Designing a minibinder against a MarR family regulator

The target is a MarR family DNA-binding transcriptional regulator from Burkholderiales: MTVTSPRKSITSVDSSALETLVGYNARRASLVITEVFVERMVVHDLRMVEFSILSLVGHNPGITSRQLSSALSILPPNLVSLVNGIDKRGLIERQPHPVDGRAVGLHLTSAGETLLAEAEHTAAQLEIESTASLSAAERKTLIRLLQKIYRA

The starting binder: GENDTPEQKEEKKERLKKIAKIAFNMDLKNLRDLAKTAGPKEKKFIKLKIKLTKQLMKEVKNAKNQDQVREILVPFQTGDYAKPYEKPFEKQ

Backbone model:
């Protein structure tokens, strides 16, 4: 009569097969990069999505909520909530679109411009930190290769 | 990293939980402030986001390792945690 061990489990997990997959590795890398982003951006009270909205508004003065929705793949009411939250913080303002007076465009306020400049400086620093194990050449190559995948 | 001692892994997990708690509490404050002036339909979605953020906070509290905290933080950072609920409000 044999007695099985009630608590037998494996001592380590071999994930090497998964590690051959680009998607698996990209997802694992994004977890690390996102952690650094959270850590560095909490001083600005900005999530990735809010930083993205500010950046798009700052670099595309007059952008509409519909254009933001398309660029970020975020639908109302979530986009409305995000934009209204940024507006309540005094970072953006609405103005009639300069080409189409019937459309409302988004612009950064002076406070929004200041915060975006600070956040872009932070983003540049954390980009290097979160990929510190890569050379500058490797980082540039990685960005190019990732873009090839999602722009195809 | 993968060469971390058990003590280093525990320290990194707890540090990330602290950062996450700060980020969630800041979002809750901003959402509660926004809700005060929102119209009825917008307020309903904001209250949903508050509920979802509280659920993420509970998940972070119970997370057993750094990777589990990271997995919770990604959809919070992108806003994707709320994506499943966008369609019921889309006609607004």
């Amino acid at each position: 009569m044999t007695v099985t061990s009630p608590r037998k489990s494996i001592t380590s997990v071999d994930s090497s097969a998964l590690e051959t997959l680009v998607g698996y590795n990209a997802r694992r890398a994004s977890l690390v990069i996102t952690e650094v982003f959270v850590e560095r951006m909490v001083v600005h009270d900005l999530r990735m999505v809010e930083f993205s909205i500010l950046s798009l508004v700052g670099h595309n003065p007059g952008i509409t909520s519909r254009q933001l929705s398309s660029a970020l793949s975020i639908l109302p009411p979530n986009l409305v909530s995000l934009v209204n939250g940024i507006d309540k913080r005094g970072l953006i303002e609405r103005q009639p679109h300069p080409v189409d007076g019937r459309a409302v465009g988004l612009h950064l306020t002076s406070a929004g411009e200041t915060l975006l400049a600070e956040a872009e400086h932070t983003a540049a620093q954390l980009e290097i930190e979160s990929t510190a194990s890569l050379s500058a050449a490797e980082r540039k190559t990685l960005i190019r290769l990732l873009q090839k995948i999602y722009r195809a | 990293g993968e060469n971390d001692t058990p003590e280093q892994k525990e320290e990194k997990k707890e540090r990330l939980k602290k950062i996450a708690k700060i980020a969630f509490n800041m979002d809750l404050k901003n959402l509660r402030d926004l809700a005060k002036t929102a119209g009825p339909k917008e307020k309903k979605f904001i209250k949903l986001k508050i509920k979802l953020t509280k659920q993420l906070m509970k998940e972070v509290k119970n997370a057993k390792n750094q990777d589990q905290v990271r997995e919770i933080l990604v959809p919070f950072q992108t806003g994707d945690y709320a994506k499943p609920y966008e369609k019921p409000f889309e006609k607004q």

All structures and binding effects here are computational predictions, not experimental measurements.

1. What does p.Ile22Tyr + p.Leu34Ser + p.Glu86Trp do? In binder helix 1, Ile22 grazes target Val42, and Leu34 rests on target Asn84, Gly85 and Lys88. Glu86 in helix 4 hydrogen-bonds to target Asn78 and the Leu75 backbone. Result: the mutant is computed to be strongly unfavorable. No reliable pose emerges, so blame cannot be assigned.

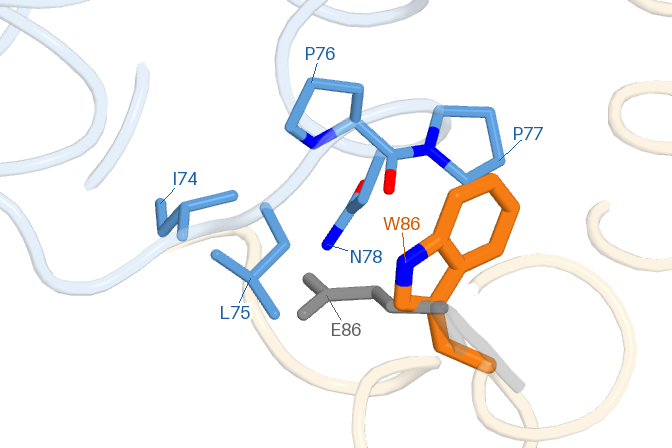
The p.Glu86Trp edit overlaid on the earlier pose near target Leu75 and Asn78, with the old side chain gray, the new one orange and target residues blue. Only one of the repeated predictions is pictured each time, with dashes for its possible hydrogen bonds; the text counts only contacts that most of the models share.

2. How does p.Glu42Ala + p.Phe45Tyr + p.Phe89Leu fare? From helix 2, Glu42 hydrogen-bonds to target Asn84 and Phe45 covers target Pro77 and Asn78. Phe89 in helix 4 also meets that proline. Result: the set is computed to be very unfavorable, with docking uncertain. Altering both rings around the proline may be costly.

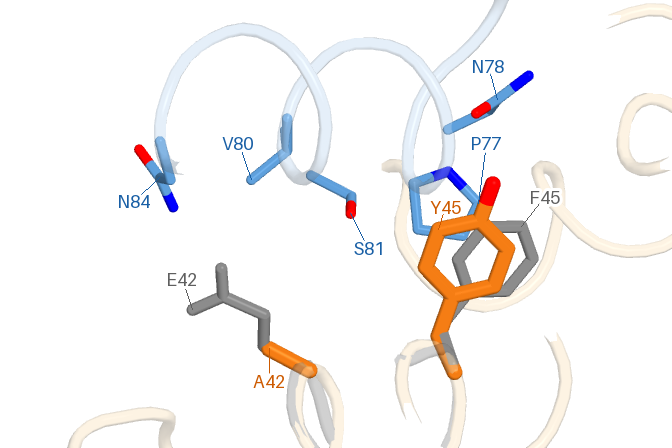
The p.Phe45Tyr and p.Glu42Ala edits overlaid on the earlier pose near target Pro77, Asn78 and Asn84.

3. What about p.Thr37Glu + p.Gln66Lys + p.Tyr81Trp? Thr37 (helix 1) brushes target Lys88, Gln66 (helix 3) hydrogen-bonds to target Glu35, and Tyr81 (helix 4) skims target Arg47. Result: this is computed to be highly unfavorable. There is no trustworthy pose to explain why.

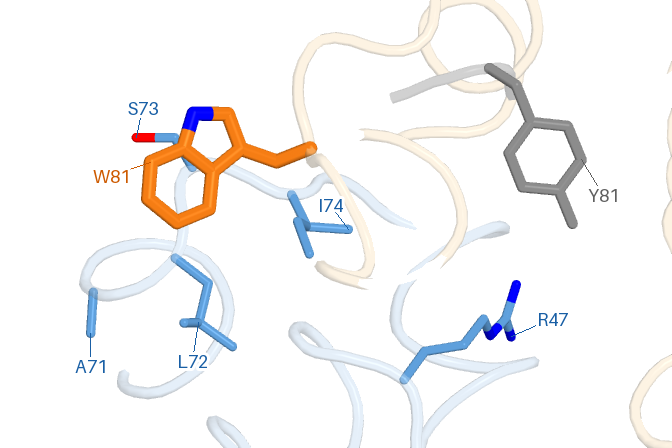
The p.Tyr81Trp edit overlaid on the earlier pose near target Arg47 and Ser73.

4. What follows from p.Ala23Leu + p.Phe45Leu + p.Arg70Gln? Ala23 in helix 1 just reaches target Val42, and Phe45 covers target Pro77 and Asn78. Arg70 in helix 3 lies against target Leu31 and salt-bridges to Glu35. Result: the combination is computed to be strongly unfavorable. Leu23 gains packing on Val42, but Leu45 loses Asn78, and Gln70 loses both Leu31 and the salt bridge. Those losses probably outweigh the gain.

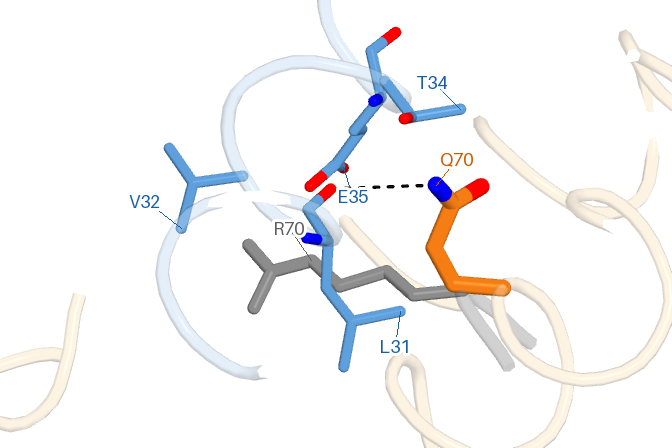
The p.Arg70Gln edit beside target Leu31 and Glu35.

5. How does the binder take p.Ala23Met + p.Phe45Gln + p.Glu71Trp? Ala23 borders target Val42 and Phe45 covers target Pro77, while Glu71 in helix 3 pairs with target Arg27 and touches Leu31. Result: the effect is computed to be very unfavorable, and the pose is uncertain. Removing an aromatic ring and a charge pair could both contribute.

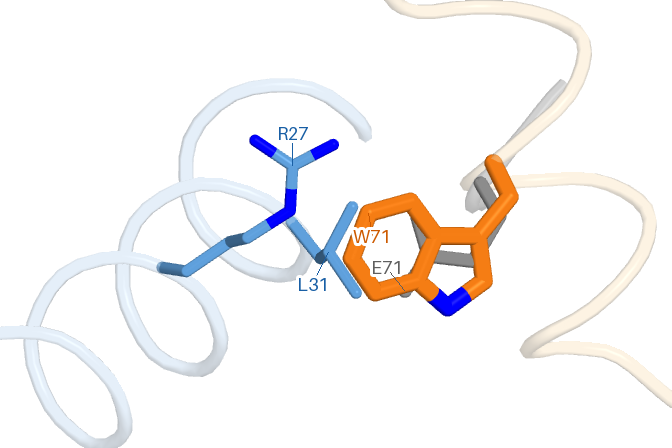
The p.Glu71Trp edit beside target Arg27 and Leu31.

6. What does p.Leu34Glu + p.Phe76Tyr + p.Lys83Arg bring? Leu34 sits on the target helix at Gly85. Phe76 in helix 3 leans on target Arg47 and bonds to it through its backbone; Lys83 in helix 4 hydrogen-bonds to the target's Ser73 backbone. Result: no dependable complex forms, and the mutant is computed to be heavily unfavorable. Charge may suit Leu34's packing site poorly.

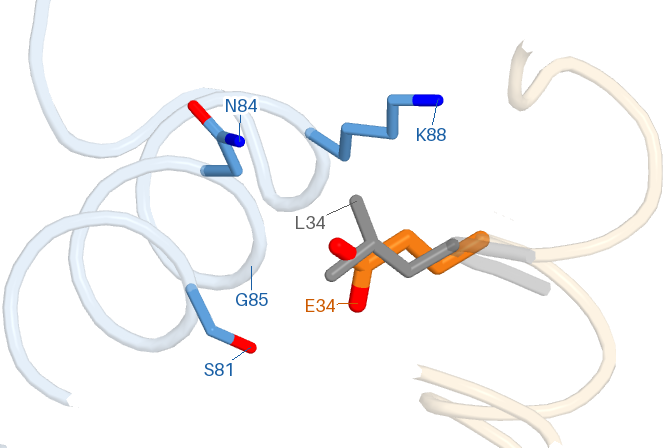
The p.Leu34Glu edit beside target Asn84, Gly85 and Lys88.

7. What happens with p.Arg15Lys + p.Arg70Leu + p.Gly79Asp? Arg15 in helix 1 grazes target Glu39, and Arg70 meets target Leu31 and Glu35. The backbone of loop residue Gly79 bonds to target Asn78. Result: the mutant is computed to be favorable and becomes the working design. Asp79 salt-bridges to target Arg47, hydrogen-bonds to Asn78 and nestles against Val49 and Leu82. Leu70 keeps the packing without the salt bridge, and Lys15 makes no lasting contact. Aspartate filling a space beside arginine is a plausible, though not isolated, cause.

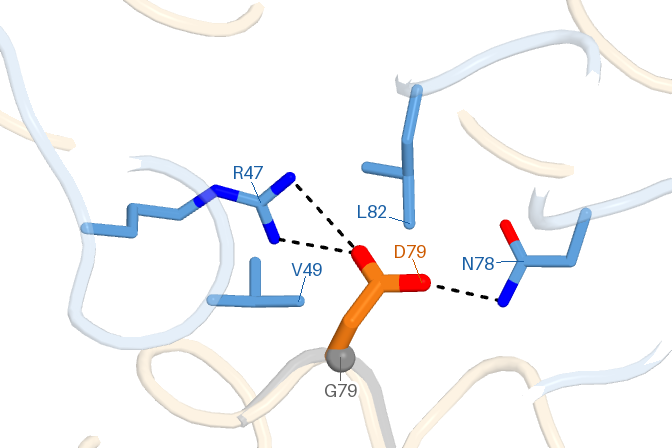
The p.Gly79Asp edit among target Arg47, Val49, Asn78 and Leu82.

8. Where does p.Leu34Tyr + p.Gln77Asn + p.Glu86Ile lead? Leu34 now touches target Ser81, Asn84 and Gly85. Gln77 in helix 3 contacts target Val38, Arg47 and Met48, pairing backbones with Met48 and Val49. Glu86 bonds to target Leu75 and Asn78. Result: the edits are computed to be unfavorable. Tyr34 adds a hydrogen bond to Asn84, but the shorter Asn77 trades Val38 and Arg47 for Phe37. Ile86 cannot make glutamate's hydrogen bonds, a likely cost.

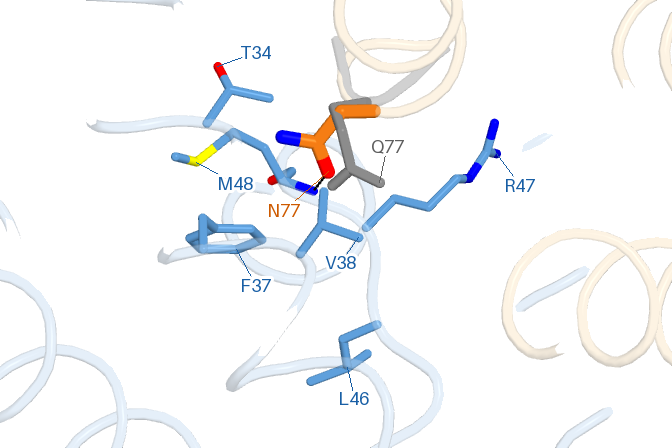
The p.Gln77Asn edit near target Phe37, Val38, Arg47 and Met48.

9. What comes of p.Asp33Glu + p.Lys49Val + p.Lys83Arg? Asp33 in helix 1 brushes target Lys88. Lys49 in helix 2 hydrogen-bonds to target Asn78, close to the like-charged Arg47, and Lys83 bonds to target Ser73. Result: this mutant is computed to be strongly unfavorable, without a credible pose. Valine removes the repulsion, but perhaps the hydrogen bond matters more.

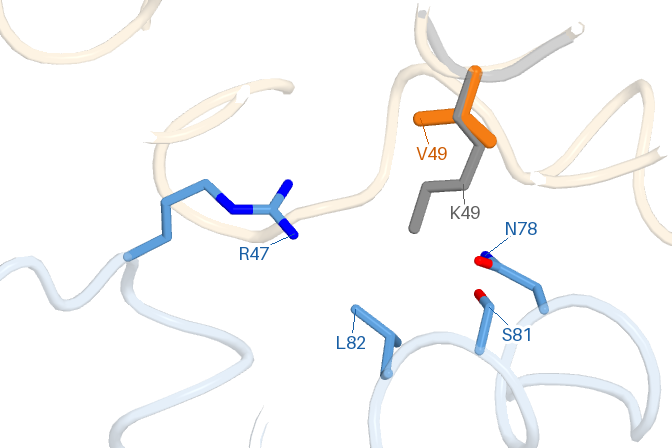
The p.Lys49Val edit overlaid on the earlier pose near target Arg47, Asn78 and Ser81.

10. How does p.Lys58Glu + p.Asp79Gly + p.Glu90Ala compare? Lys58 in helix 2 has no regular target partner, Asp79 pairs with target Arg47, and Glu90 in helix 4 touches target Leu75. Result: the change is computed to be unfavorable. Glu58 stays unengaged, Ala90 meets target Pro77, and Gly79 retains only a backbone bond to target Asn78. This supports a role for Asp79 without proving it.

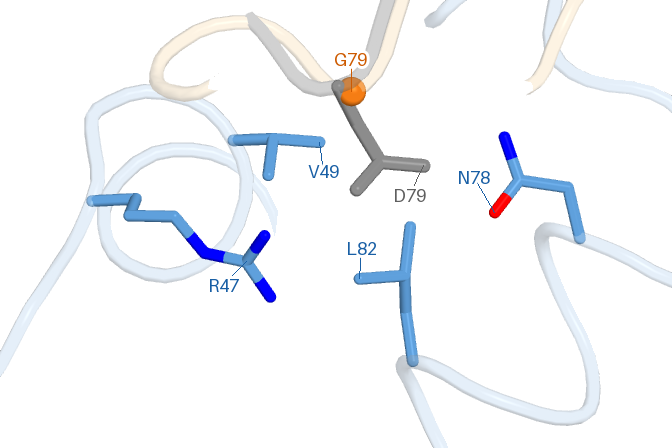
The p.Asp79Gly edit among target Arg47, Val49, Asn78 and Leu82.

11. What does p.Leu70Ile + p.Lys83Arg + p.Phe89Met do? Leu70 rests on target Leu31 and Glu35, Lys83 bonds to target Ser73, and Phe89 covers target Pro77. Result: the outcome is computed to be very unfavorable. Ile70 adds contact with target Thr34, but Arg83 loses the hydrogen bond and Met89 leaves the proline. A weakened hold by helix 4 may be responsible.

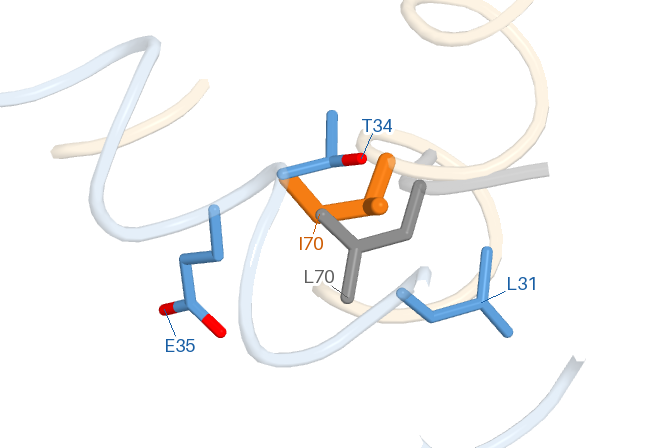
The p.Leu70Ile edit beside target Leu31, Thr34 and Glu35.

12. What about p.Glu71Pro + p.Val74Ile + p.Glu90Ala? Glu71 salt-bridges to target Arg27, its helix neighbor Val74 touches target Thr34, and Glu90 meets target Leu75. Result: together they are computed to be highly unfavorable. Ile74 also reaches target Leu31 and Ala90 keeps Leu75, but Pro71 forfeits the salt bridge and may distort helix 3.

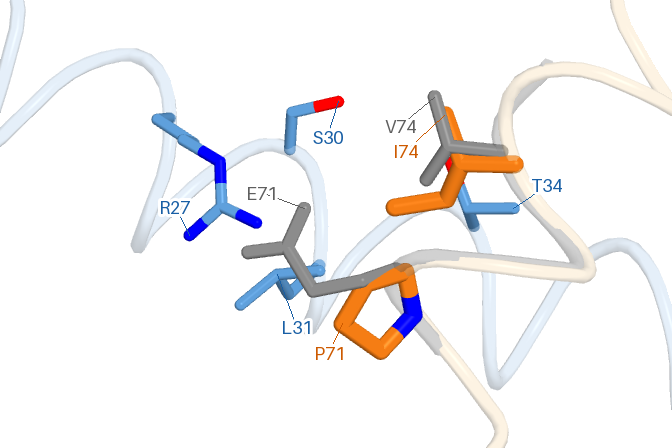
The p.Val74Ile and p.Glu71Pro edits near target Arg27, Leu31 and Thr34.

13. How does p.Leu34Phe + p.Ala82Arg + p.Glu86Ala fare? Leu34 lies on target Ser81, Asn84 and Gly85. In helix 4, Ala82 skims target Asn78, while Glu86 bonds to it and to target Leu75. Result: the set is computed to be strongly unfavorable. Phe34 swaps Gly85 for target Val80, and neither Arg82 nor Ala86 holds a contact. Glu86's missing hydrogen bonds are again suspects.

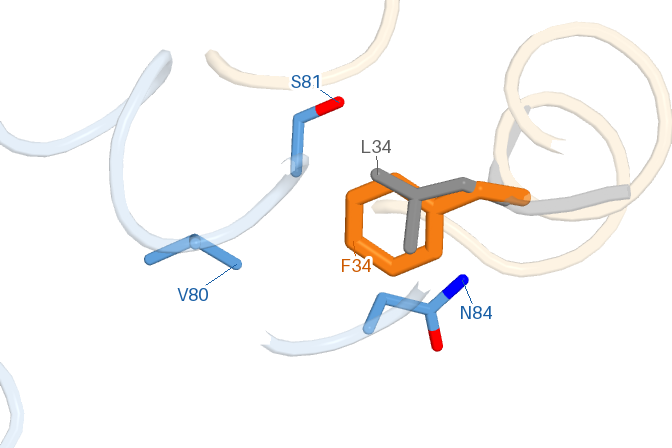
The p.Leu34Phe edit near target Val80, Ser81 and Asn84, with the old binder overlaid on the new pose.

14. What follows from p.Asp27Asn + p.Gln66Lys + p.Phe76Trp? Asp27 in helix 1 pairs with target Arg47 but sits near the like-charged Glu50. Gln66 bonds to target Glu35, and Phe76 leans on Arg47. Result: this mutant is computed to be favorable and takes over as the working design. Neutral Asn27 sheds both salt bridge and repulsion, Lys66 salt-bridges to Glu35, and Trp76 keeps the Arg47 contacts. Better charge matching and a broader ring against arginine may both help. Lys66 also appeared in mutant 3, so accompanying edits evidently matter.

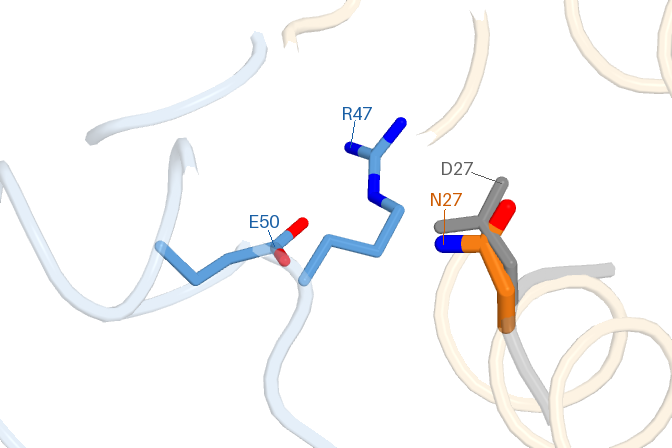
The p.Asp27Asn edit beside target Arg47 and Glu50.

15. What does p.Asn30His + p.Gln77Met + p.Glu90Ala bring? Asn30 in helix 1 hydrogen-bonds to target Asp45 and touches Arg89. Gln77 pairs backbones with target Met48 and Val49, and Glu90 now touches target Pro77. Result: the effect is computed to be about neutral, so the working design stays. His30 preserves both contacts, while Ala90 only grazes the proline. Met77 loses a side-chain hydrogen bond but keeps the backbone pairing and adds target Phe37, perhaps an even trade.

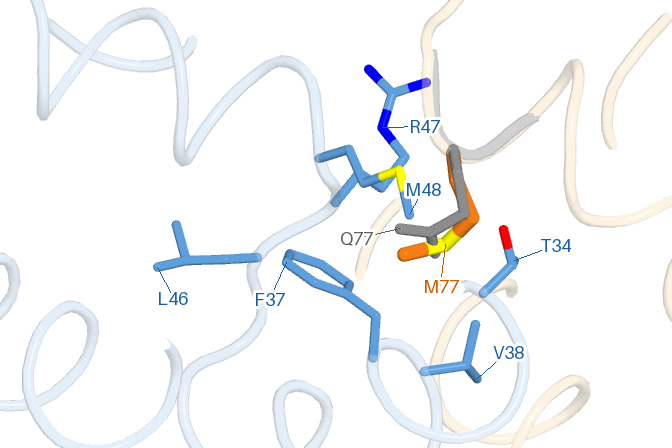
The p.Gln77Met edit near target Phe37, Val38, Arg47 and Met48.

The best design is mutant 14, carrying p.Arg15Lys + p.Asp27Asn + p.Gln66Lys + p.Arg70Leu + p.Phe76Trp + p.Gly79Asp. It is computed to be far more favorable than the start, with a confidently modelled interface.

Its sequence: GENDTPEQKEEKKEKLKKIAKIAFNMNLKNLRDLAKTAGPKEKKFIKLKIKLTKQLMKEVKNAKNKDQVLEILVPWQTDDYAKPYEKPFEKQ

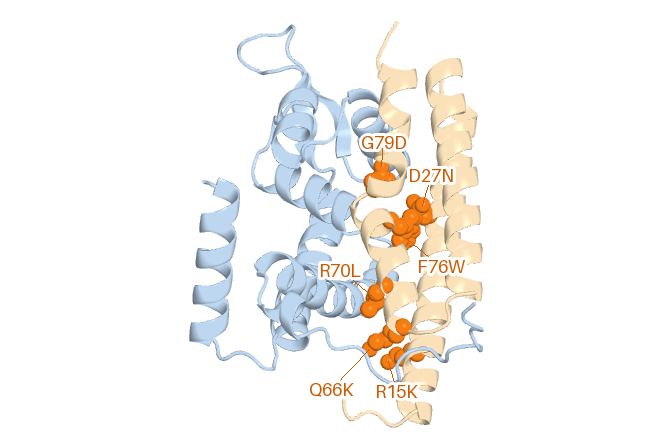
The final complex, with the target pale blue, the binder pale orange and side chains that differ from the start as orange spheres.

What does this target want? Edits came in groups, so individual preferences are inferences. Around target Arg47, the predictions favor binder Asp79, an aromatic Trp76 and a neutral residue at 27, with glutamine or methionine at 77 pairing backbones with target Met48 and Val49. Along the target helix from Arg27 to Val42, they favor Glu71 opposite Arg27, Lys66 opposite Glu35, and hydrophobic packing from Ile19, Leu70 and Val74. Near target Pro77 and Asn78, they favor phenylalanines at binder positions 45 and 89 and hydrogen bonds from Lys49 and Glu86. They argue against replacing those residues or Leu34, and against arginine at 83 or proline at 71.